# Nanobody design against a Bordetella pertussis FxLYD domain-containing protein

The starting design was a nanobody (VHH) modelled against the strands and neighbouring loops of an FxLYD domain-containing protein from Bordetella pertussis. All structures and binding effects described here were predicted by computation, and none was measured in a laboratory.

Target sequence, possibly one domain of the protein: MTGSLSNQGAKRIGRAWVVFALYDSQGREIGRVKEQSIGPIAPGEIWQIRSTTPQPFERFSAIEIKAE

Starting nanobody: QVQLVETGGGLVQTGGSLRLSCKASGRGLSFLVVGWFRQAPGKERDFVAKIKMADGSTTYADSVKGRFTISRDNASNMVYLLMNNLKPEDTAVYYCAADWQSSIPMERAYDYDYWGQGTQVTVSS

A model of the two together, with the target as the first chain:
């Protein structure tokens, strides 16, 4: 499972978190995974997010994003 | 959205045993990493052990390896910390903590957003 977030603001982001929700083929939420950035994210920079889970899923979506 | 309640703390003599329990409630609990932390007076919360609910894999702090065992029961959403051969230096407030599984080690208190209220363990000489 991969994604990316860009810092479209004018200020550096010190740390970011994302929560992904996982869904089955019937659209039911079956789990969540949380990832955090390793370092700061400069204006215009892209955080490449990698996350893995042993459980199968059909779809995922980001349901929470935080930045400090 | 995840709530944790610890039970099982108390007073024991050196060399004794105690089992702590942590009940998790909420949704998607099979994707949690659940950890135990402990805090002695004047110290930071120190990592004790963690378990990944999905596969049961465990990690222990060096100071408790061979004496403590973390386990889980997915049917009841319970996590247990069996503490054997207790020593006075094990005296602390023990906290159950949880967060969603992640690519990071999950061995720092800062890595967890959900916390119980803590349960006191006192080991007498």
């Amino acid at each position: 499972m991969t994604g990316s977030l860009s810092n479209q603001g004018a200020k550096r982001i010190g740390r970011a978190w994302v929560v992904f929700a996982l869904y089955d083929s019937q659209g039911r939420e079956i789990g969540r995974v949380k990832e955090q950035s390793i370092g700061p994210i400069a204006p215009g920079e892209i955080w490449q997010i990698r996350s893995t889970t042993p459980q199968p899923f059909e779809r995922f979506s980001a349901i929470e994003i935080k930045a400090e | 959205q995840v709530q944790l309640v610890e039970t099982g703390g108390g007073l024991v003599q050196t060399g004794g045993s105690l089992r702590l329990s942590c009940k998790a409630s909420g949704r998607g609990l099979s994707f949690l990493v659940v950890g135990w932390f402990r805090q002695a007076p004047g110290k930071e919360r120190d990592f004790v052990a963690k378990i990944k609910m999905a596969d049961g894999s465990t990690t222990y702090a060096d100071s408790v390896k061979g004496r403590f065992t973390i386990s889980r029961d997915n049917a009841s959403n319970m996590v247990y910390l069996l503490m054997n051969n207790l020593k006075p230096e094990d005296t602390a407030v023990y906290y159950c903590a949880a967060d969603w599984q992640s690519s990071i080690p999950m061995e720092r208190a800062y890595d967890y957003d959900y916390w119980g209220q803590g349960t006191q363990v006192t080991v007498s000489s």

Numbering runs sequentially along each chain, without an antibody scheme, and all substitutions were in the binder.

The binder's CDR3 loop supplied most of the interface. Gln101 paired with the backbone of target Lys34, Ser102 and Ser103 hydrogen-bonded to target Glu35, and Asp99 and Asp113 formed salt bridges with Lys34. In CDR1, Phe31 rested on a patch around target Leu22 and Ile30. Each design was made from the running best, initially this nanobody, and compared with it.

## CDR3 along the target strand

The first design combined D99Q, Q101E and I104S. Asp99 had formed a salt bridge with target Lys34, Gln101 had bonded to the Lys34 backbone and target Thr53, and Ile104 had leaned on target Gln36. Predicted binding was essentially unchanged, and the substitutions were not kept. Gln99 still touched Lys34 without the charge pairing, Glu101 retained its hydrogen bonds, and Ser104 only grazed the target. New contacts from binder Ser30 and Ala54 to target Gln55 may have offset the losses.

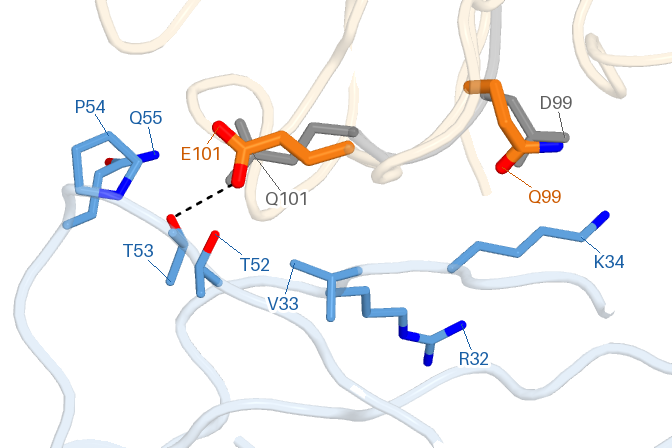
Q101E and D99Q near target Lys34 and Thr53, with old side chains in gray, new ones in orange and target residues in blue. Dashes in these pictures mark polar contacts in a single prediction; the text goes by what most predictions agree on, which may be fewer bonds.

S102D replaced a serine that hydrogen-bonded to target Glu35 and the backbone of Lys34. The design ranked far worse. It could not be placed reliably on the target, so its contacts were unknown, but a carboxylate beside Glu35 would probably be repelled and could not donate a hydrogen bond as the hydroxyl had.

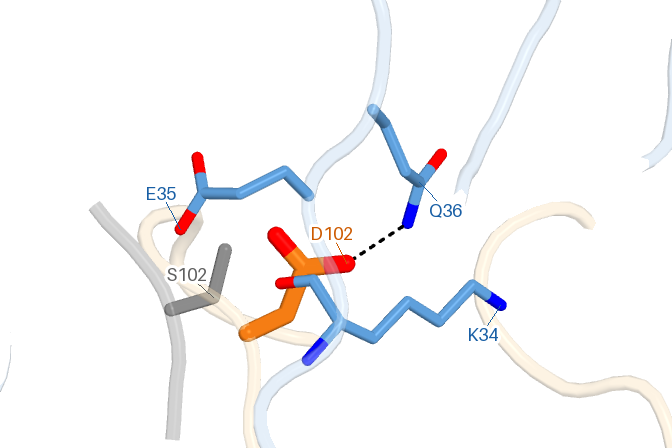
S102D beside target Lys34, Glu35 and Gln36.

S103H changed the neighbouring serine, which held target Glu35 through both its backbone and its side chain. Predicted binding was reduced, and no dependable binding geometry emerged. The imidazole ring may have been too bulky to reproduce the serine's close hydrogen bonding.

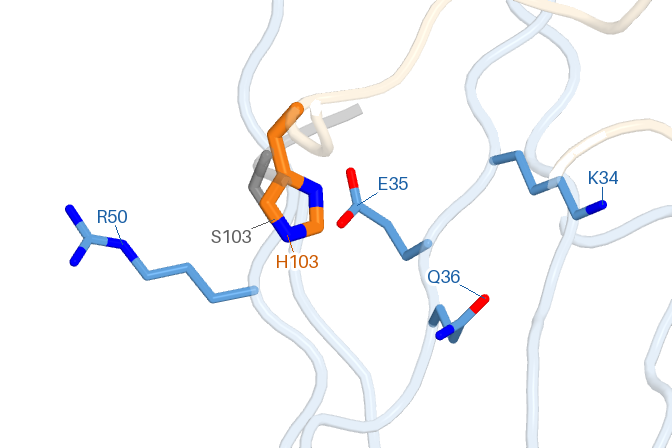
S103H with target Glu35, Gln36 and Arg50.

## CDR1 and the Leu22 patch

F31L altered the ring that lay against target Leu22, Ile30, Gly31, Arg32 and Gln55. This design underperformed in silico, and its placement was uncertain. Because leucine is also nonpolar, the result suggested that the patch favored the breadth or flat shape of an aromatic ring.

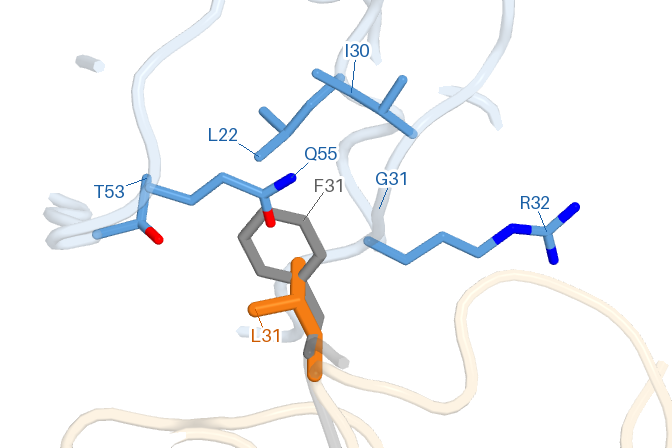
F31L among target Leu22, Ile30, Gly31 and Arg32.

F31L was then combined with W100Y and R108K. Phe31 had covered the Leu22 patch, Trp100 had lain along target Arg32, Val33 and Lys34, and Arg108 had sat near the similarly charged target Arg15. The combination ranked worse and gave no trustworthy complex. F31L could have accounted for a loss by itself, leaving the effects of the other two unresolved.

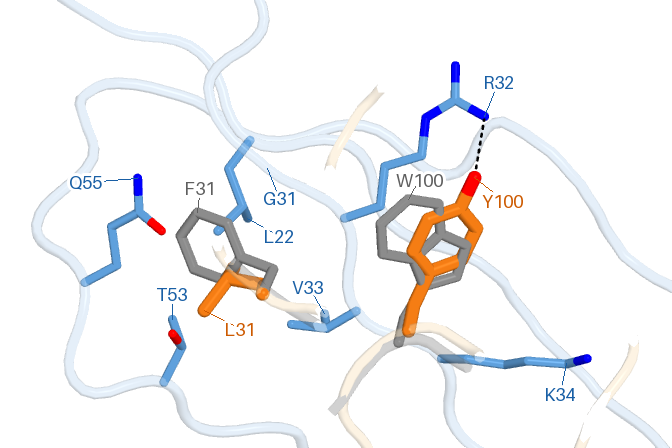
F31L and W100Y with target Leu22, Arg32, Val33 and Lys34.

Another design carried F31S, S102K and Y110E. Phe31 had occupied the same patch, Ser102 had bonded to target Lys34 and Glu35, and Tyr110 had hydrogen-bonded to target Arg15 while resting on it and Trp17. Together the substitutions were predicted to diminish binding, so the starting nanobody remained the running best. There was no reliable structure to inspect, although removing two aromatic rings plausibly cost packing surface.

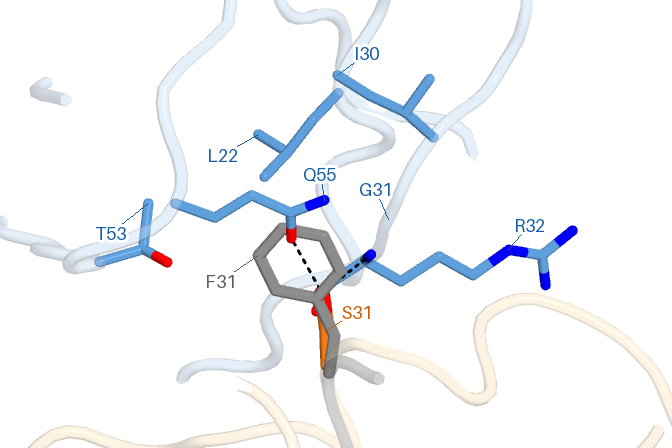
F31S with target Leu22, Ile30 and Gln55.

## CDR3 at the Thr53 loop and Gln36

Q101W, I104V and D111Y were introduced together. Gln101 had bonded to target Thr53 and the Lys34 backbone, Ile104 had rested on target Gln36, and Asp111 had scarcely reached that glutamine. The design outperformed the start in silico and became the running best.

Trp101 preserved the backbone pairing, spread over target Val33, Thr53 and Pro54, and hydrogen-bonded to target Thr52. Val104 made only glancing contacts, whereas Tyr111 lay against Gln36 and bonded to it through its own backbone. Binder Phe31 also reached Val33 and Pro54, and Arg108 was no longer close to target Arg15, though Tyr110 lost contact with target Trp17. The added packing of the indole was a plausible source of the gain, but no design isolated it.

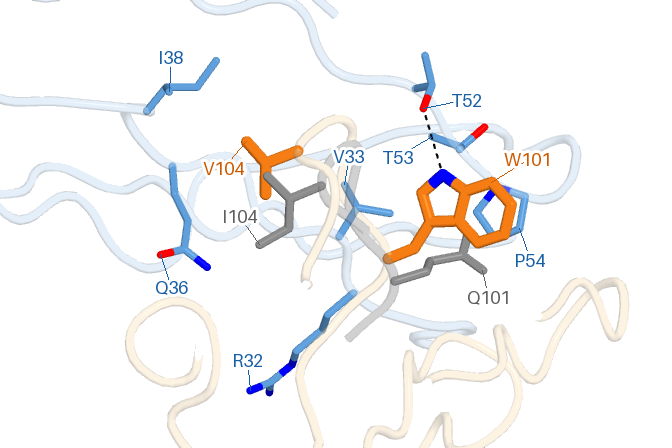
Q101W and I104V with target Val33, Gln36, Thr52, Thr53 and Pro54.

## CDR1 along Glu29 to Arg32

G28F put a side chain on a CDR1 glycine that had only brushed target Ile30 and Gly31. Predicted binding improved, and the substitution was carried forward. Phe28 lay across target Glu29, Ile30, Gly31 and Arg32, and binder Trp100 gained contact with target Val19. Since Gly31 has no side chain, it probably left an accessible surface that a flat ring could cover.

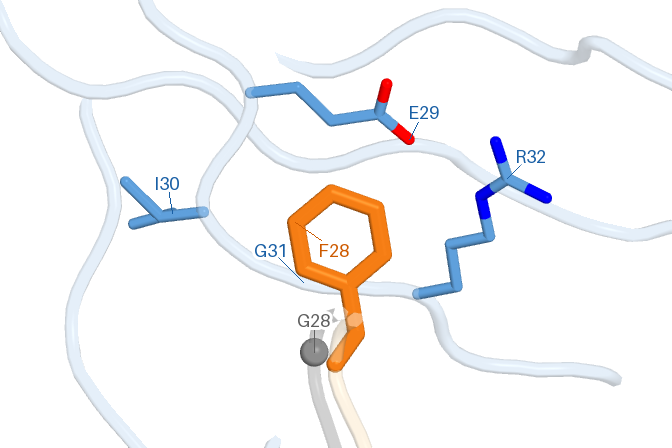
G28F beside target Glu29, Ile30, Gly31 and Arg32.

The next design combined F31W, S102L and Y111L. Phe31 had covered the Leu22 patch, now including target Val33 and Pro54, Ser102 had bonded to the target Lys34 backbone, and Tyr111 had engaged target Gln36. The modelled interface deteriorated.

Trp31 kept most of the patch and bonded to the target Ile30 backbone. Leu102 paired with the Lys34 backbone and touched target Glu35 and Thr53, while Leu111 nearly lost Gln36. Binder Trp101 gave up its contacts with target Val33, Thr52 and Thr53, suggesting that the larger residues at 31 or 102 had displaced it.

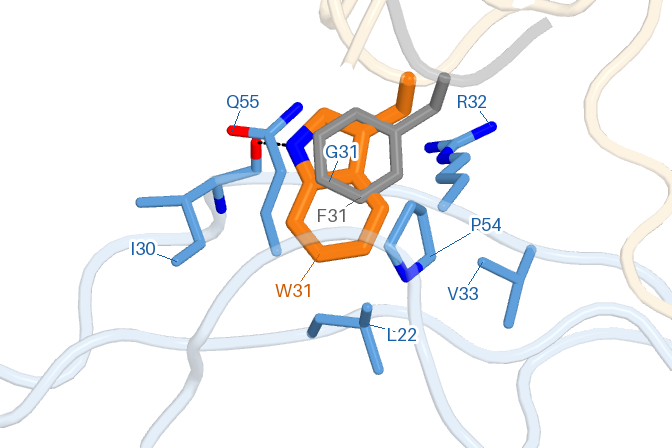
F31W with target Leu22, Ile30, Val33 and Pro54.

F28A shortened the side chain that spanned target Glu29 through Arg32. It ranked worse than the running best. Ala28 reached only target Gly31 and Arg32, and a new salt bridge between binder Arg27 and target Glu29 did not make up the difference. Together with the glycine comparison, this pointed to the ring's coverage as the useful feature.

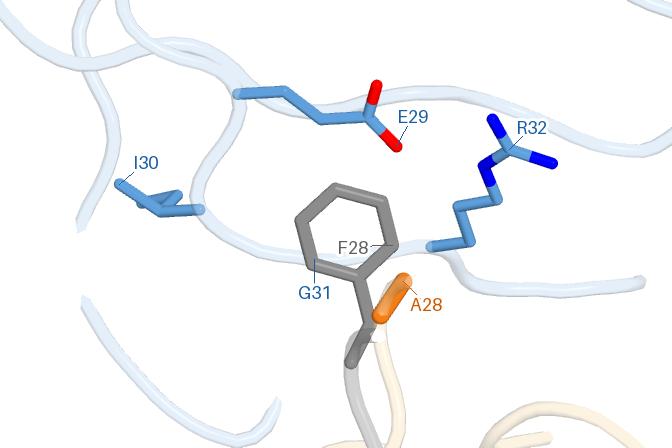
F28A beside target Glu29, Ile30, Gly31 and Arg32.

R27E, F31P and Y111E followed. Arg27 had been near the positive charge of target Arg32, Phe31 had filled the Leu22 patch, and Tyr111 had lain on target Gln36. Predicted binding was sharply reduced, with no credible placement of the binder. Proline may have both removed aromatic packing and distorted CDR1, outweighing any relief of repulsion at position 27, but the three effects could not be separated.

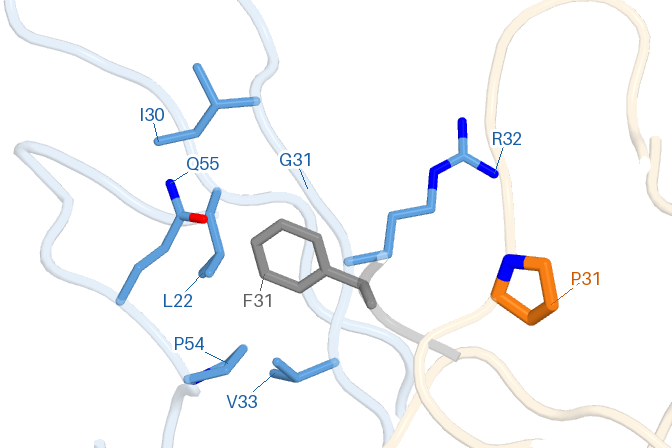
F31P laid onto the earlier design's pose, with target Leu22, Ile30, Val33 and Pro54.

## The charged surfaces around Arg15, Arg32 and Lys34

D113W replaced an aspartate that, in the running best, formed salt bridges with target Arg15 and Lys34. The substitution was predicted to diminish binding. Trp113 touched target Lys66 instead, and hydrogen bonds disappeared between binder Ser103, Tyr110 and Tyr111 and target Arg50, Arg15 and Gln36, respectively. The negative charge had probably helped to position this part of CDR3.

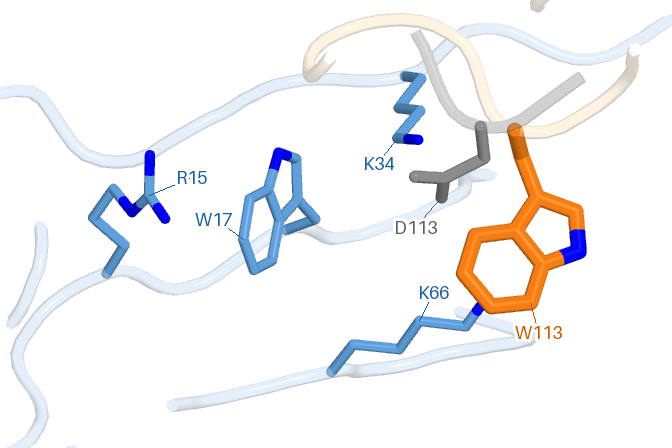
D113W with target Arg15, Trp17, Lys34 and Lys66.

A further design brought together R27A, F28R and Y110W. Arg27 had sat near target Arg32, Phe28 had covered target Glu29 through Arg32, and Tyr110 had hydrogen-bonded to target Arg15 and the Ile38 backbone. It underperformed in silico. Ala27 made no consistent contact, and Trp110 rested on Arg15 and Ile38 without the bond to Ile38. Arg28 gained a salt bridge to Glu29 but also approached Arg32, so repulsion may simply have moved from position 27 to 28 while the ring was lost.

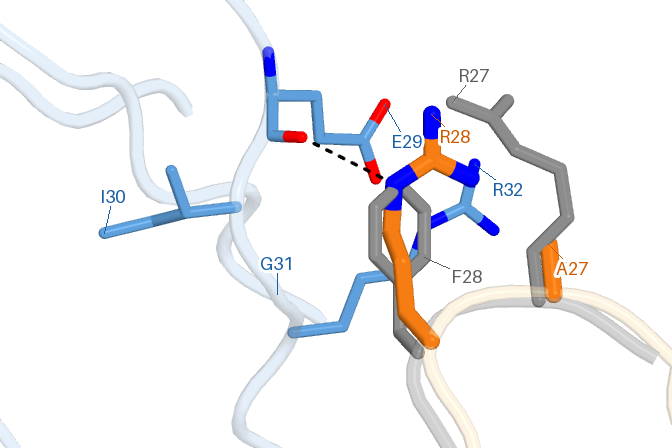
F28R and R27A beside target Glu29, Ile30, Gly31 and Arg32.

F31Y, Y110R and D113E changed the ring on the Leu22 patch, the tyrosine bonded to target Arg15 and Ile38, and the aspartate bridging target Arg15 and Lys34. The design ranked about level with the running best and was not adopted. Tyr31 retained most of the packing, and Glu113 kept the Lys34 salt bridge, although it approached target Glu64. Arg110 held its backbone bond to Arg15 despite their like charges. Preserving a ring at 31 and an acid at 113 may have explained the tolerance.

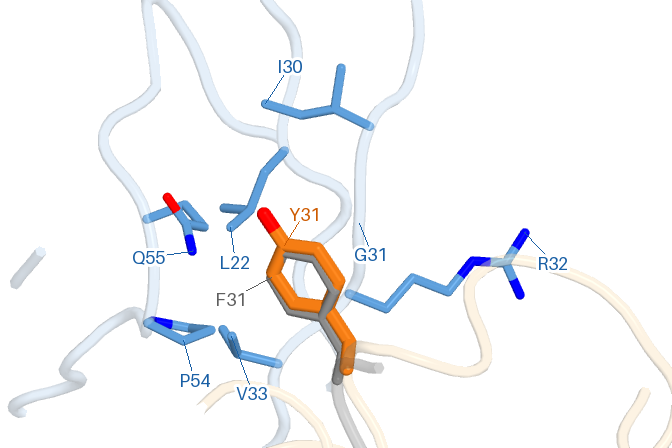
F31Y with target Leu22, Ile30, Val33 and Pro54.

## CDR3 at Glu35 and Gln36

S102T and V104S were combined with Y111D, a return to the starting residue. Ser102 had bonded to the target Lys34 backbone, Val104 had skimmed target Glu35, Gln36 and Ile38, and Tyr111 had both rested on and bonded to Gln36. The modelled interface improved, making this design the running best.

Thr102 kept the Lys34 bond and added one to Glu35, Ser104 remained peripheral, and Asp111 hydrogen-bonded to Gln36. However, binder Ser103 and Tyr110 lost bonds to target Arg50 and Arg15, respectively, and binder Arg108 again approached Arg15. Small polar groups may have suited this strand, but such mixed changes did not fully explain the gain.

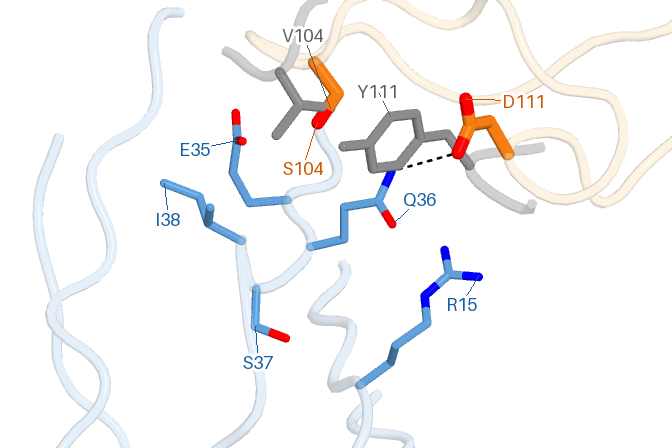
Y111D and V104S with target Arg15, Glu35, Gln36 and Ile38.

F31L, D111V and D113Y were applied to that design. Phe31 had covered the Leu22 patch, Asp111 had bonded to target Gln36, and Asp113 had paired with target Lys34. The variant ranked far worse and was discarded. Its contacts could not be determined, but the outcome agreed with the earlier single substitutions that removed the ring at 31 or the acid at 113.

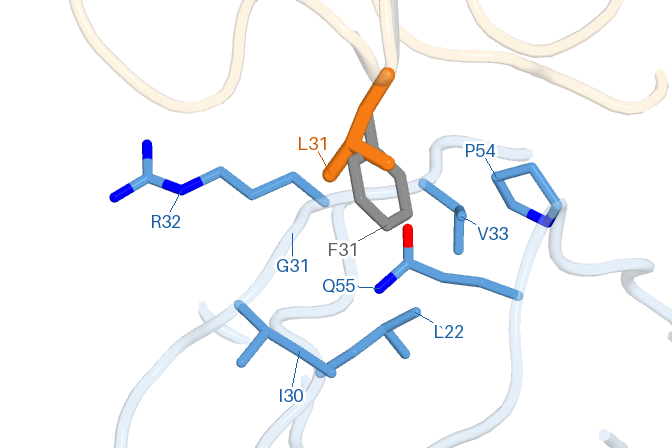
F31L laid onto the earlier design's pose, with target Leu22, Ile30, Val33 and Pro54.

## The whole interface

The best design overall differed from the start by G28F, Q101W, S102T and I104S. It ranked far better than the starting nanobody, and its interface was predicted with moderate confidence.

Best design: QVQLVETGGGLVQTGGSLRLSCKASGRFLSFLVVGWFRQAPGKERDFVAKIKMADGSTTYADSVKGRFTISRDNASNMVYLLMNNLKPEDTAVYYCAADWWTSSPMERAYDYDYWGQGTQVTVSS

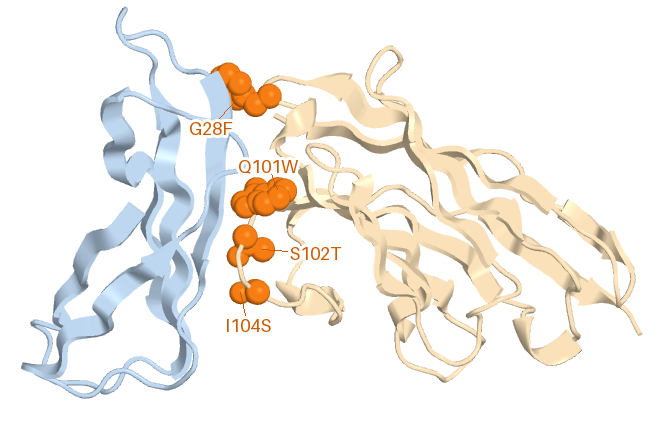
The final complex, with the target in pale blue, the binder in pale orange and side chains that differ from the start as orange spheres.

The predictions favored aromatic coverage of the target from Glu29 to Val33 and across to Pro54. Binder Phe28 and Phe31 had the clearest support, from single substitutions, and tyrosine at 31 was tolerated in one combination. Trp100 and Trp101 extended this surface, although their individual contributions were not isolated.

Along target Lys34 to Gln36, the predictions favored backbone pairing at binder position 101 and small hydroxyl side chains at 102 and 103. They also favored an acid at 113 facing Lys34. Position 104 appeared permissive, and both tyrosine and aspartate at 111 occurred in designs with improved predicted binding.

The clearest changes to avoid were a small residue at 28, leucine at 31, aspartate at 102, histidine at 103 and tryptophan at 113. Serine, proline or tryptophan at 31, arginine at 28, and lysine or leucine at 102 also appeared in designs that ranked worse, though only alongside other substitutions.